The target is a DUF559 domain-containing protein from Agreia sp. Leaf210.

Target sequence: MSFFAAFQEQLGDLRNGARVLVKKRGQLRSMSLDILGTSHGQRFAIEYDGEYYHRGKTDHDLAKTAALLDAGYAVVRIREKPLPAVALSHPHLRQIDFGYPRTQKDSGIKAMLAPVVEEATEWLEKLN

Starting nanobody, numbered sequentially along the chain like the target: QVQLQESGGGLVQPGGSLRLSCAASGRISSTSAMSWFRQAPGKEREFVATATRRRGRTFYADSVQGRFTVSRDNAKNTVYLQMNSLKPEDTAVYYCAIYQFSFGDGSQTYWGQGTQVTVSS

Predicted complex (target, then binder):
């Protein structure tokens, strides 16, 4: 089970891999979002940041996050340990770090994602 | 800091039942999940079951689905594992674990010391 499927079970109508246009440093940029959705009229993005692909890229992650927030999205970033948090504080930004216990077999992955998905879902549902 | 205390392990015949308990003490997050893992001699520790605190969702390994039931008493910070139709391959040390976010420190996983379950004729 992927993060997208887990979030869709709880939040309903979501888009996987949607592209959006946002202003970044004065220029329109097309950005791919892992998860795009809407909760009570609030657009949101959920980004899962795997350690392998995001190591050493925290400044790039910050710029993307800032651009999305400026465009009116709520943003959830789920950052695999030991990735540092994006150095940004915003009422519509939630950052959740995440790491598995040993024995990360497929049978256990769904269970290990559940508390992260619940925290993110509840935060998104309470935005207003 | 969180501490976990398992109890309820023992020797049981095939087809029998056993109920494990695990009490958590310390600073427990409202978004925690309490899980059971097990480790048989010479094998990797494997996932058994999880109960989440906030929404009460439960998850099971395929090998125990339909035989084991996990439940949670949030007021007591205690998770239970009801194990029915036990088989010799369920023999293992059973570990309680809690996965949670702590204040300012991000996510943390804490483990109990384990309780032995032996299924033998």
């Amino acid at each position: 089970m992927s993060f997208f499927a887990a979030f869709q079970e709880q939040l309903g109508d979501l888009r996987n891999g949607a592209r959006v246009l946002v202003k970044k440093r004065g220029q329109l940029r097309s950005m791919s979002l892992d998860i795009l959705g809407t909760s009570h009229g609030q657009r949101f993005a959920i980004e899962y940041d795997g350690e392998y692909y995001h190591r050493g890229k925290t400044d790039h992650d910050l710029a993307k996050t800032a651009a999305l927030l400026d465009a009116g999205y709520a943003v959830v970033r789920i950052r695999e340990k030991p990735l540092p948090a994006v150095a940004l504080s915003h009422p519509h930004l939630r950052q959740i770090d995440f790491g598995y216990p040993r024995t990360q077999k497929d049978s256990g992955i769904k269970a290990m994602l559940a508390p992260v998905v619940e925290e993110a879902t509840e935060w998104l549902e309470k935005l207003n | 800091q969180v501490q976990l205390q398992e109890s309820g392990g023992g020797l049981v015949q095939p087809g029998g039942s056993l109920r494990l308990s695990c009490a958590a003490s310390g600073r427990i997050s409202s978004t925690s999940a309490m899980s059971w893992f097990r480790q048989a001699p010479g094998k990797e520790r494997e996932f058994v079951a999880t109960a989440t605190r906030r929404r009460g969702r439960t998850f099971y390994a395929d090998s125990v689905q339909g035989r084991f039931t996990v439940s949670r008493d949030n007021a007591k910070n205690t998770v239970y594992l009801q194990m029915n139709s036990l088989k010799p391959e369920d023999t293992a040390v059973y570990y309680c674990a809690i996965y949670q976010f702590s204040f300012g420190d991000g996510s943390q996983t804490y483990w109990g010391q384990g309780t032995q379950v032996t299924v033998s004729s």

The structures and binding effects described here, however plausible, are computed and not measured.

The first candidate makes the change Ser107Glu in the binder's CDR3. The serine rests against the target's Asp97 and hydrogen-bonds with it and with Lys81. Predicted binding weakens sharply, and the starting design remains the incumbent. No reliable binding position emerges, perhaps because the loop as it stands cannot fit another negative charge near Asp97.

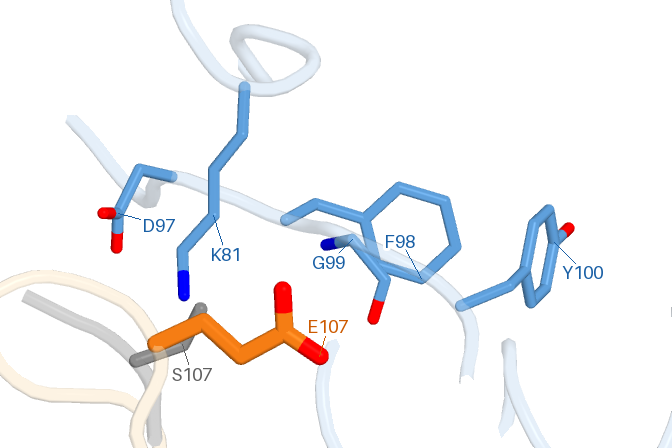
Ser107Glu laid onto the earlier pose, with the old side chain in gray, the new one in orange and target residues, including Lys81 and Asp97, in blue. Here and below, any dashes link polar atoms that lie close in one sampled model; only those that persist from model to model count as bonds in the text.

Ala33Leu + Ser35Arg + Ser107Asn alters the same serine and two CDR1 residues: Ala33 sits against the target's Pro115, and Ser35 grazes its Met112. This candidate ranks far worse and is dropped. Its placement is uncertain. All three side chains grow, so crowding is plausible, but none can be blamed individually.

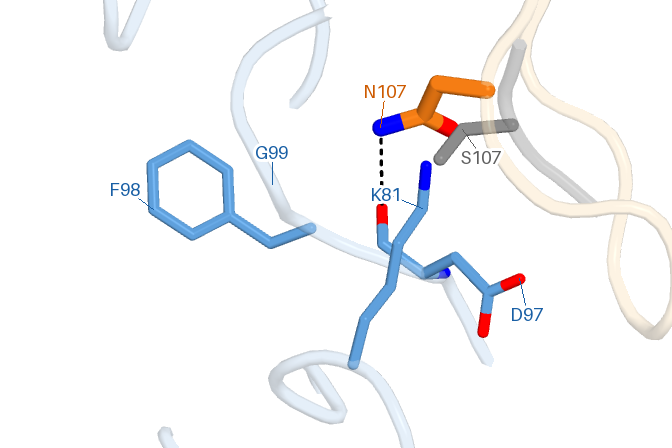
Ser107Asn beside the target's Lys81, Asp97 and Phe98.

Phe101Val shrinks a CDR3 residue that leans on the target's Ile96. The modelled interaction gets stronger, and this becomes the incumbent. Valine nestles against Pro115, Val116 and Glu119 on a target helix, while the binder's Tyr99 gains a hydrogen bond to the backbone of target Gly99. A compact, branched side chain seems to fit against this helix better than a ring.

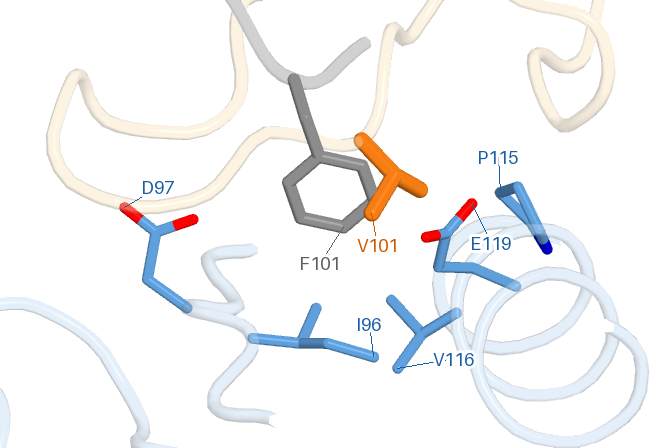
Phe101Val among the target's Ile96, Pro115, Val116 and Glu119.

Ser107Glu is now tried alongside Val101. In this setting, the serine hydrogen-bonds with the target's Asp97 and, through its backbone, with Lys81. The change is expected to hurt badly and is not kept. Again the complex is unresolved, so Val101 is apparently not enough to accommodate the glutamate.

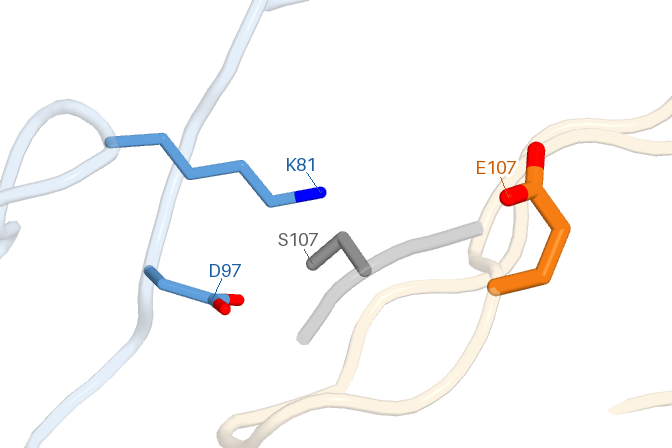
Ser107Glu laid onto the earlier pose, near the target's Lys81 and Asp97.

Ala33Arg + Ser107Gln replaces the alanine against target Pro115 and the serine bonded to target Lys81 and Asp97. The incumbent stays, as the pair ranks far worse. There are no trustworthy contacts to inspect. Arginine may be too large for the space beside the proline, though the glutamine could also be responsible.

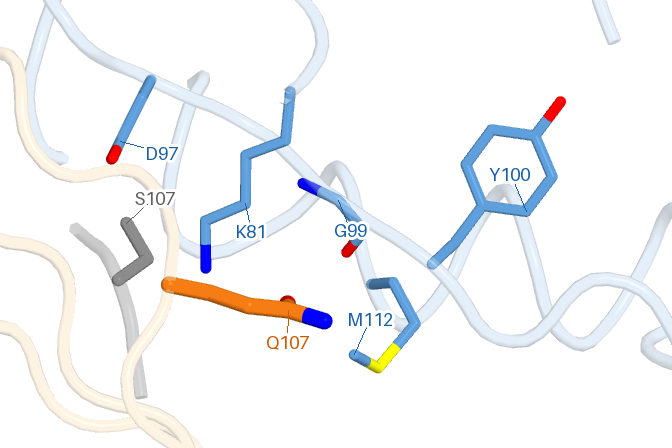
Ser107Gln laid onto the earlier pose, with the target's Lys81, Asp97 and Gly99.

Next comes Thr31Ser + Asp105Gly + Ser107Glu. In CDR1, Thr31 touches the target's Glu118 and hydrogen-bonds to Glu119. Asp105 has no lasting target contact, and Ser107 still holds the target's Lys81 and Asp97. Together they are predicted to strengthen binding greatly, and all three are carried forward.

Ser31 keeps the bond to Glu119, Gly105 forms a backbone hydrogen bond with Asp97, and Glu107 only brushes Lys81. The binder's Arg54 trades a salt bridge with target Glu125 for one with Glu119. Since Ser107Glu alone ranked far worse, one or both of its companions must make the difference. Removing Asp105 plausibly eases repulsion near the target's Asp97, and glycine may let the loop bend toward that strand.

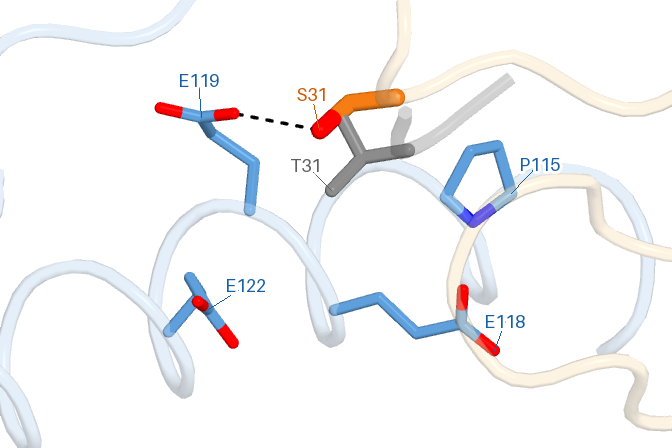
Thr31Ser with the target's Pro115, Glu118, Glu119 and Glu122.

Ser31Ile + Thr50Val removes two hydroxyl groups. Ser31 hydrogen-bonds to the target's Glu119, and Thr50 in CDR2 lies against its Ala111. The modelled interaction becomes much weaker, so neither is kept. The binder finds no dependable placement. Isoleucine cannot supply the bond that both serine and threonine make at 31, which may explain part of the loss.

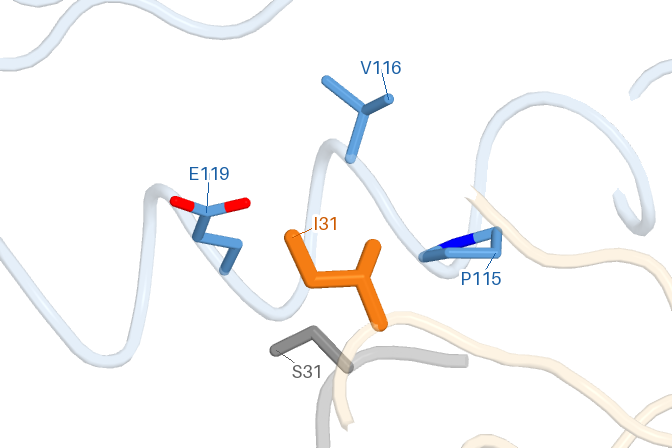
Ser31Ile near the target's Pro115, Val116 and Glu119.

In Thr52Asp + Val101Leu, the outgoing threonine hydrogen-bonds to the target's Glu118, and the valine contacts its Pro115, Val116 and Glu119. This ranks far below the incumbent and is discarded. Without a credible complex, chemistry is the only guide: aspartate puts a negative charge where a donor faced Glu118, and leucine may fit less snugly than valine.

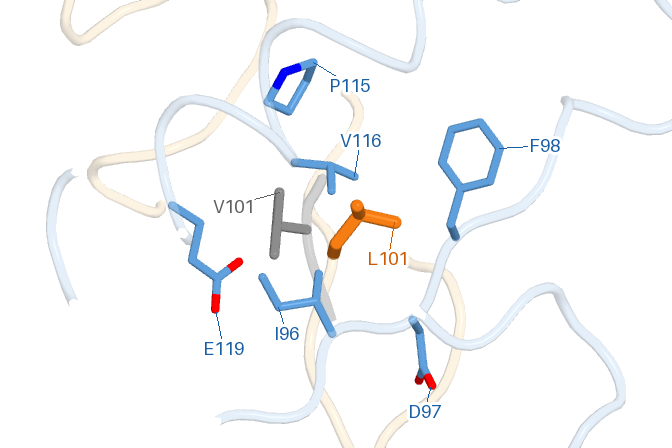
Val101Leu among the target's Ile96, Pro115, Val116 and Glu119.

Phe103Pro replaces a CDR3 ring that lies across the target's Arg94, Ile96 and Glu119. It is expected to hurt considerably, and phenylalanine stays. Proline makes a backbone hydrogen bond to Arg94 but gives up the ring's packing, and the binder's Val101 loses touch with target Pro115. Lost nonpolar surface and a stiffer loop are both likely costs.

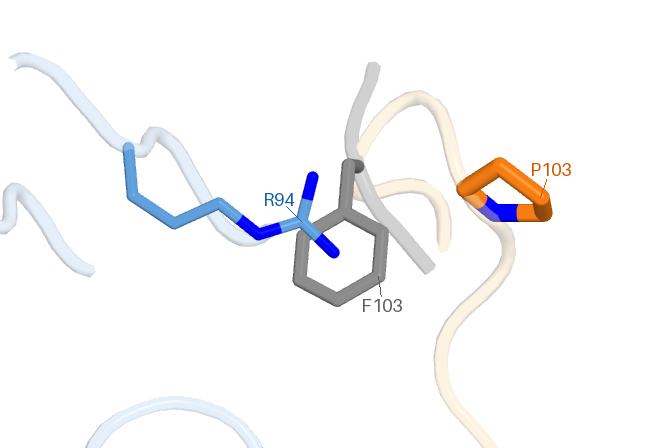
Phe103Pro beside the target's Arg94, with the old binder laid onto the new pose.

Phe59Trp + Ser102Arg enlarges two residues. Phe59 in CDR2 covers the target's Lys110, Ala111 and Ala114, while Ser102 hydrogen-bonds to its Asp97, including backbone to backbone. Predicted binding falls steeply, leaving the incumbent in place. Tryptophan loses Ala111, and arginine makes no consistent contact. Although its charge complements Asp97, a long side chain may be unable to reproduce serine's close bonding.

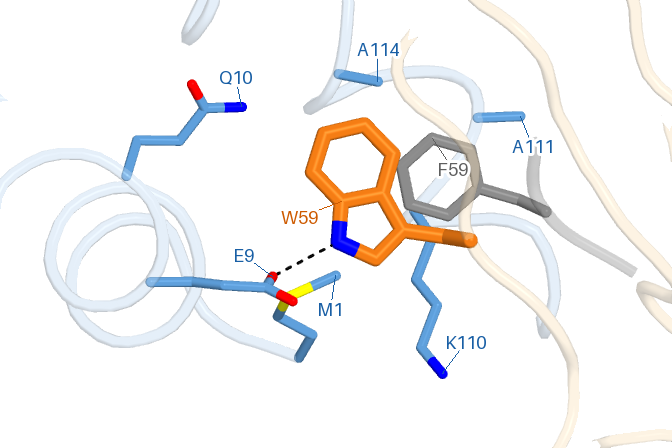
Phe59Trp against the target's Lys110, Ala111 and Ala114.

Phe103Tyr + Gly105Arg changes the ring over target Arg94, Ile96 and Glu119, and the glycine whose backbone bonds to target Asp97. The candidate ranks worse and is set aside. Tyrosine keeps Ile96 and hydrogen-bonds to Glu119, but arginine merely skims the target's Lys81. The binder's Gly105 and Ser102 bonds to Asp97 are gone, a loss that may outweigh the tyrosine's new bond.

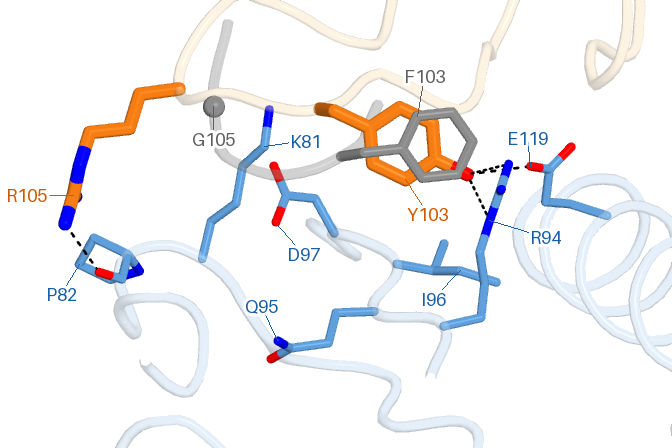
Phe103Tyr + Gly105Arg with the target's Lys81, Arg94, Ile96, Asp97 and Glu119.

Phe59Trp + Tyr99Gln + Gln108Arg reaches across the interface. Phe59 covers the target's Lys110, Ala111 and Ala114, and Tyr99 rests on its Met112 and Pro115. Gln108 touches the target's Lys81 and Asp97 and bonds to the backbone of Gly99. The trio is predicted to weaken binding severely and goes no further. No convincing arrangement appears. Losing a ring over a nonpolar patch could matter, as could adding positive charge near Lys81.

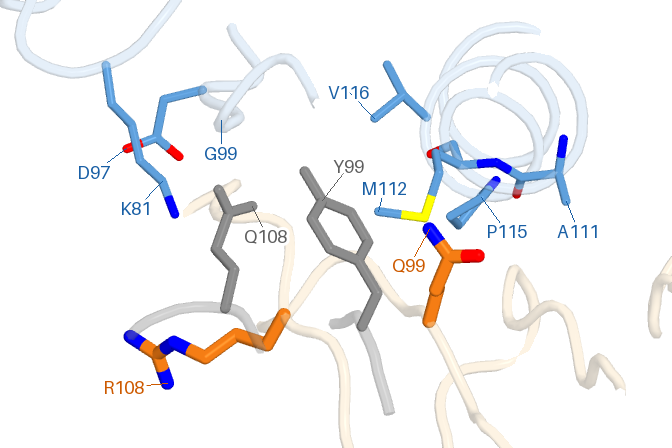
Tyr99Gln + Gln108Arg near the target's Lys81, Asp97, Gly99, Met112 and Pro115.

Tyr99Phe + Gly106Arg strips the hydroxyl from the ring on target Met112 and Pro115, and replaces a glycine whose backbone bonds to target Lys81. The pair is expected to help and becomes the new incumbent. Phe99 extends its contact to the target's Ala111, while Arg106 only lightly meets Asp97. The binder's Val101 reaches target Ile96, and Gly105 pairs backbone to backbone with Asp97 as Ser102 gives up that pairing. A wholly nonpolar ring may suit the helix, and arginine may offset nearby acidic charge, but their contributions cannot be separated.

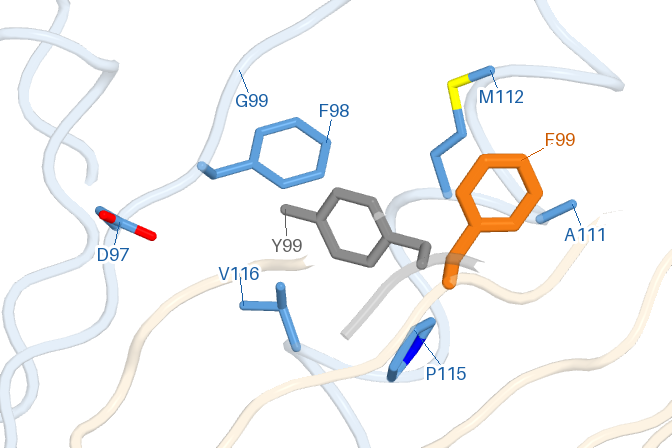
Tyr99Phe with the target's Ala111, Met112, Pro115 and Val116.

Gly105Glu puts a side chain on the residue now paired with the backbone of target Asp97. The modelled interaction gets far weaker, so glycine is retained. Glutamate finds no stable partner, Phe103 loses its backbone bond to target Arg94, and Glu107 loses the salt bridge and backbone bond it has by now formed with target Lys81. Aspartate, arginine and glutamate at 105 all lack glycine's bond to Asp97, suggesting that the loop needs glycine's small size or flexibility more than any charge.

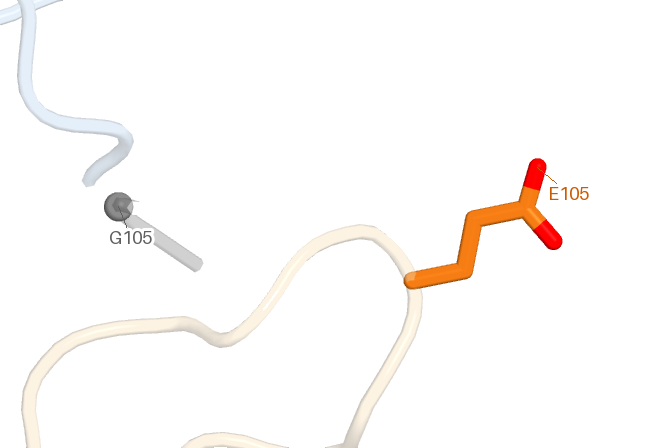
Gly105Glu, with the old binder laid onto the new pose and no target residue close enough to be drawn.

Phe99Tyr + Gly104Ser + Arg106Gly restores two earlier residues and adds a serine. Phe99 lies on the target's Ala111, Met112 and Pro115, while Gly104 grazes its Arg94 and Gln95, and Arg106 its Asp97. The result ranks worse, and the incumbent holds. The binder shifts, with all three new residues forming hydrogen bonds: Tyr99 to target Gly99, Ser104 to Asp97 and Gly106 to Lys81. However, the ring loses Ala111 and Met112, and the binder's Val101 leaves target Ile96. The new bonds apparently do not repay the lost packing.

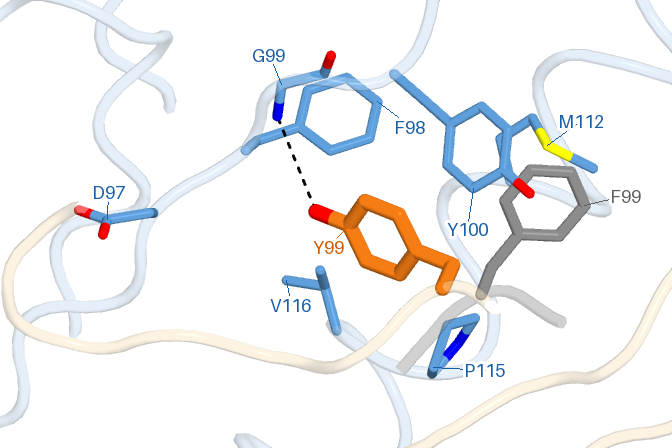
Phe99Tyr near the target's Gly99, Met112, Pro115 and Val116.

The best design overall carries Thr31Ser + Tyr99Phe + Phe101Val + Asp105Gly + Gly106Arg + Ser107Glu. It ranks far better than the start, and its interface is predicted with confidence.

Final sequence: QVQLQESGGGLVQPGGSLRLSCAASGRISSSSAMSWFRQAPGKEREFVATATRRRGRTFYADSVQGRFTVSRDNAKNTVYLQMNSLKPEDTAVYYCAIFQVSFGGREQTYWGQGTQVTVSS

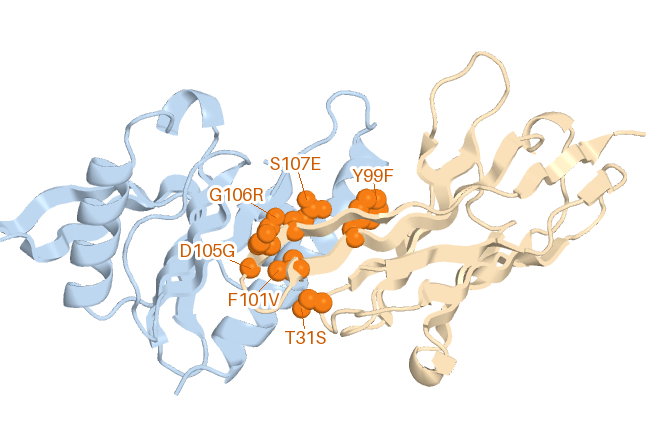
The whole final complex, with the target in pale blue, the binder in pale orange and side chains that differ from the start as orange spheres.

For this target, the predictions favor nonpolar cover over the helix face formed by Ala111, Met112, Pro115 and Val116. The binder supplies it with phenylalanine at 99 and a compact valine at 101, supported by Ala33, Phe47 and Thr50. The target's acidic residues call for donors and positive charges: small hydroxyl side chains at binder positions 31 and 52 for Glu119 and Glu118, and arginines at 54, 55 and 57 for Glu122, Glu125 and Glu9.

Along the target strand from Arg94 to Phe98, the predictions favor a CDR3 that can make close backbone bonds, with phenylalanine at 103 and glycine at 105. Glutamate at 107 can pair with the target's Lys81, but it is favored only in designs that also carry Ser31 and Gly105. The clearest things to avoid are proline at 103, glutamate at 105, and glutamate at 107 while Asp105 remains. Larger residues at 33, 59 and 102 and an acid at 52 also look unpromising, though each was tried only alongside other changes.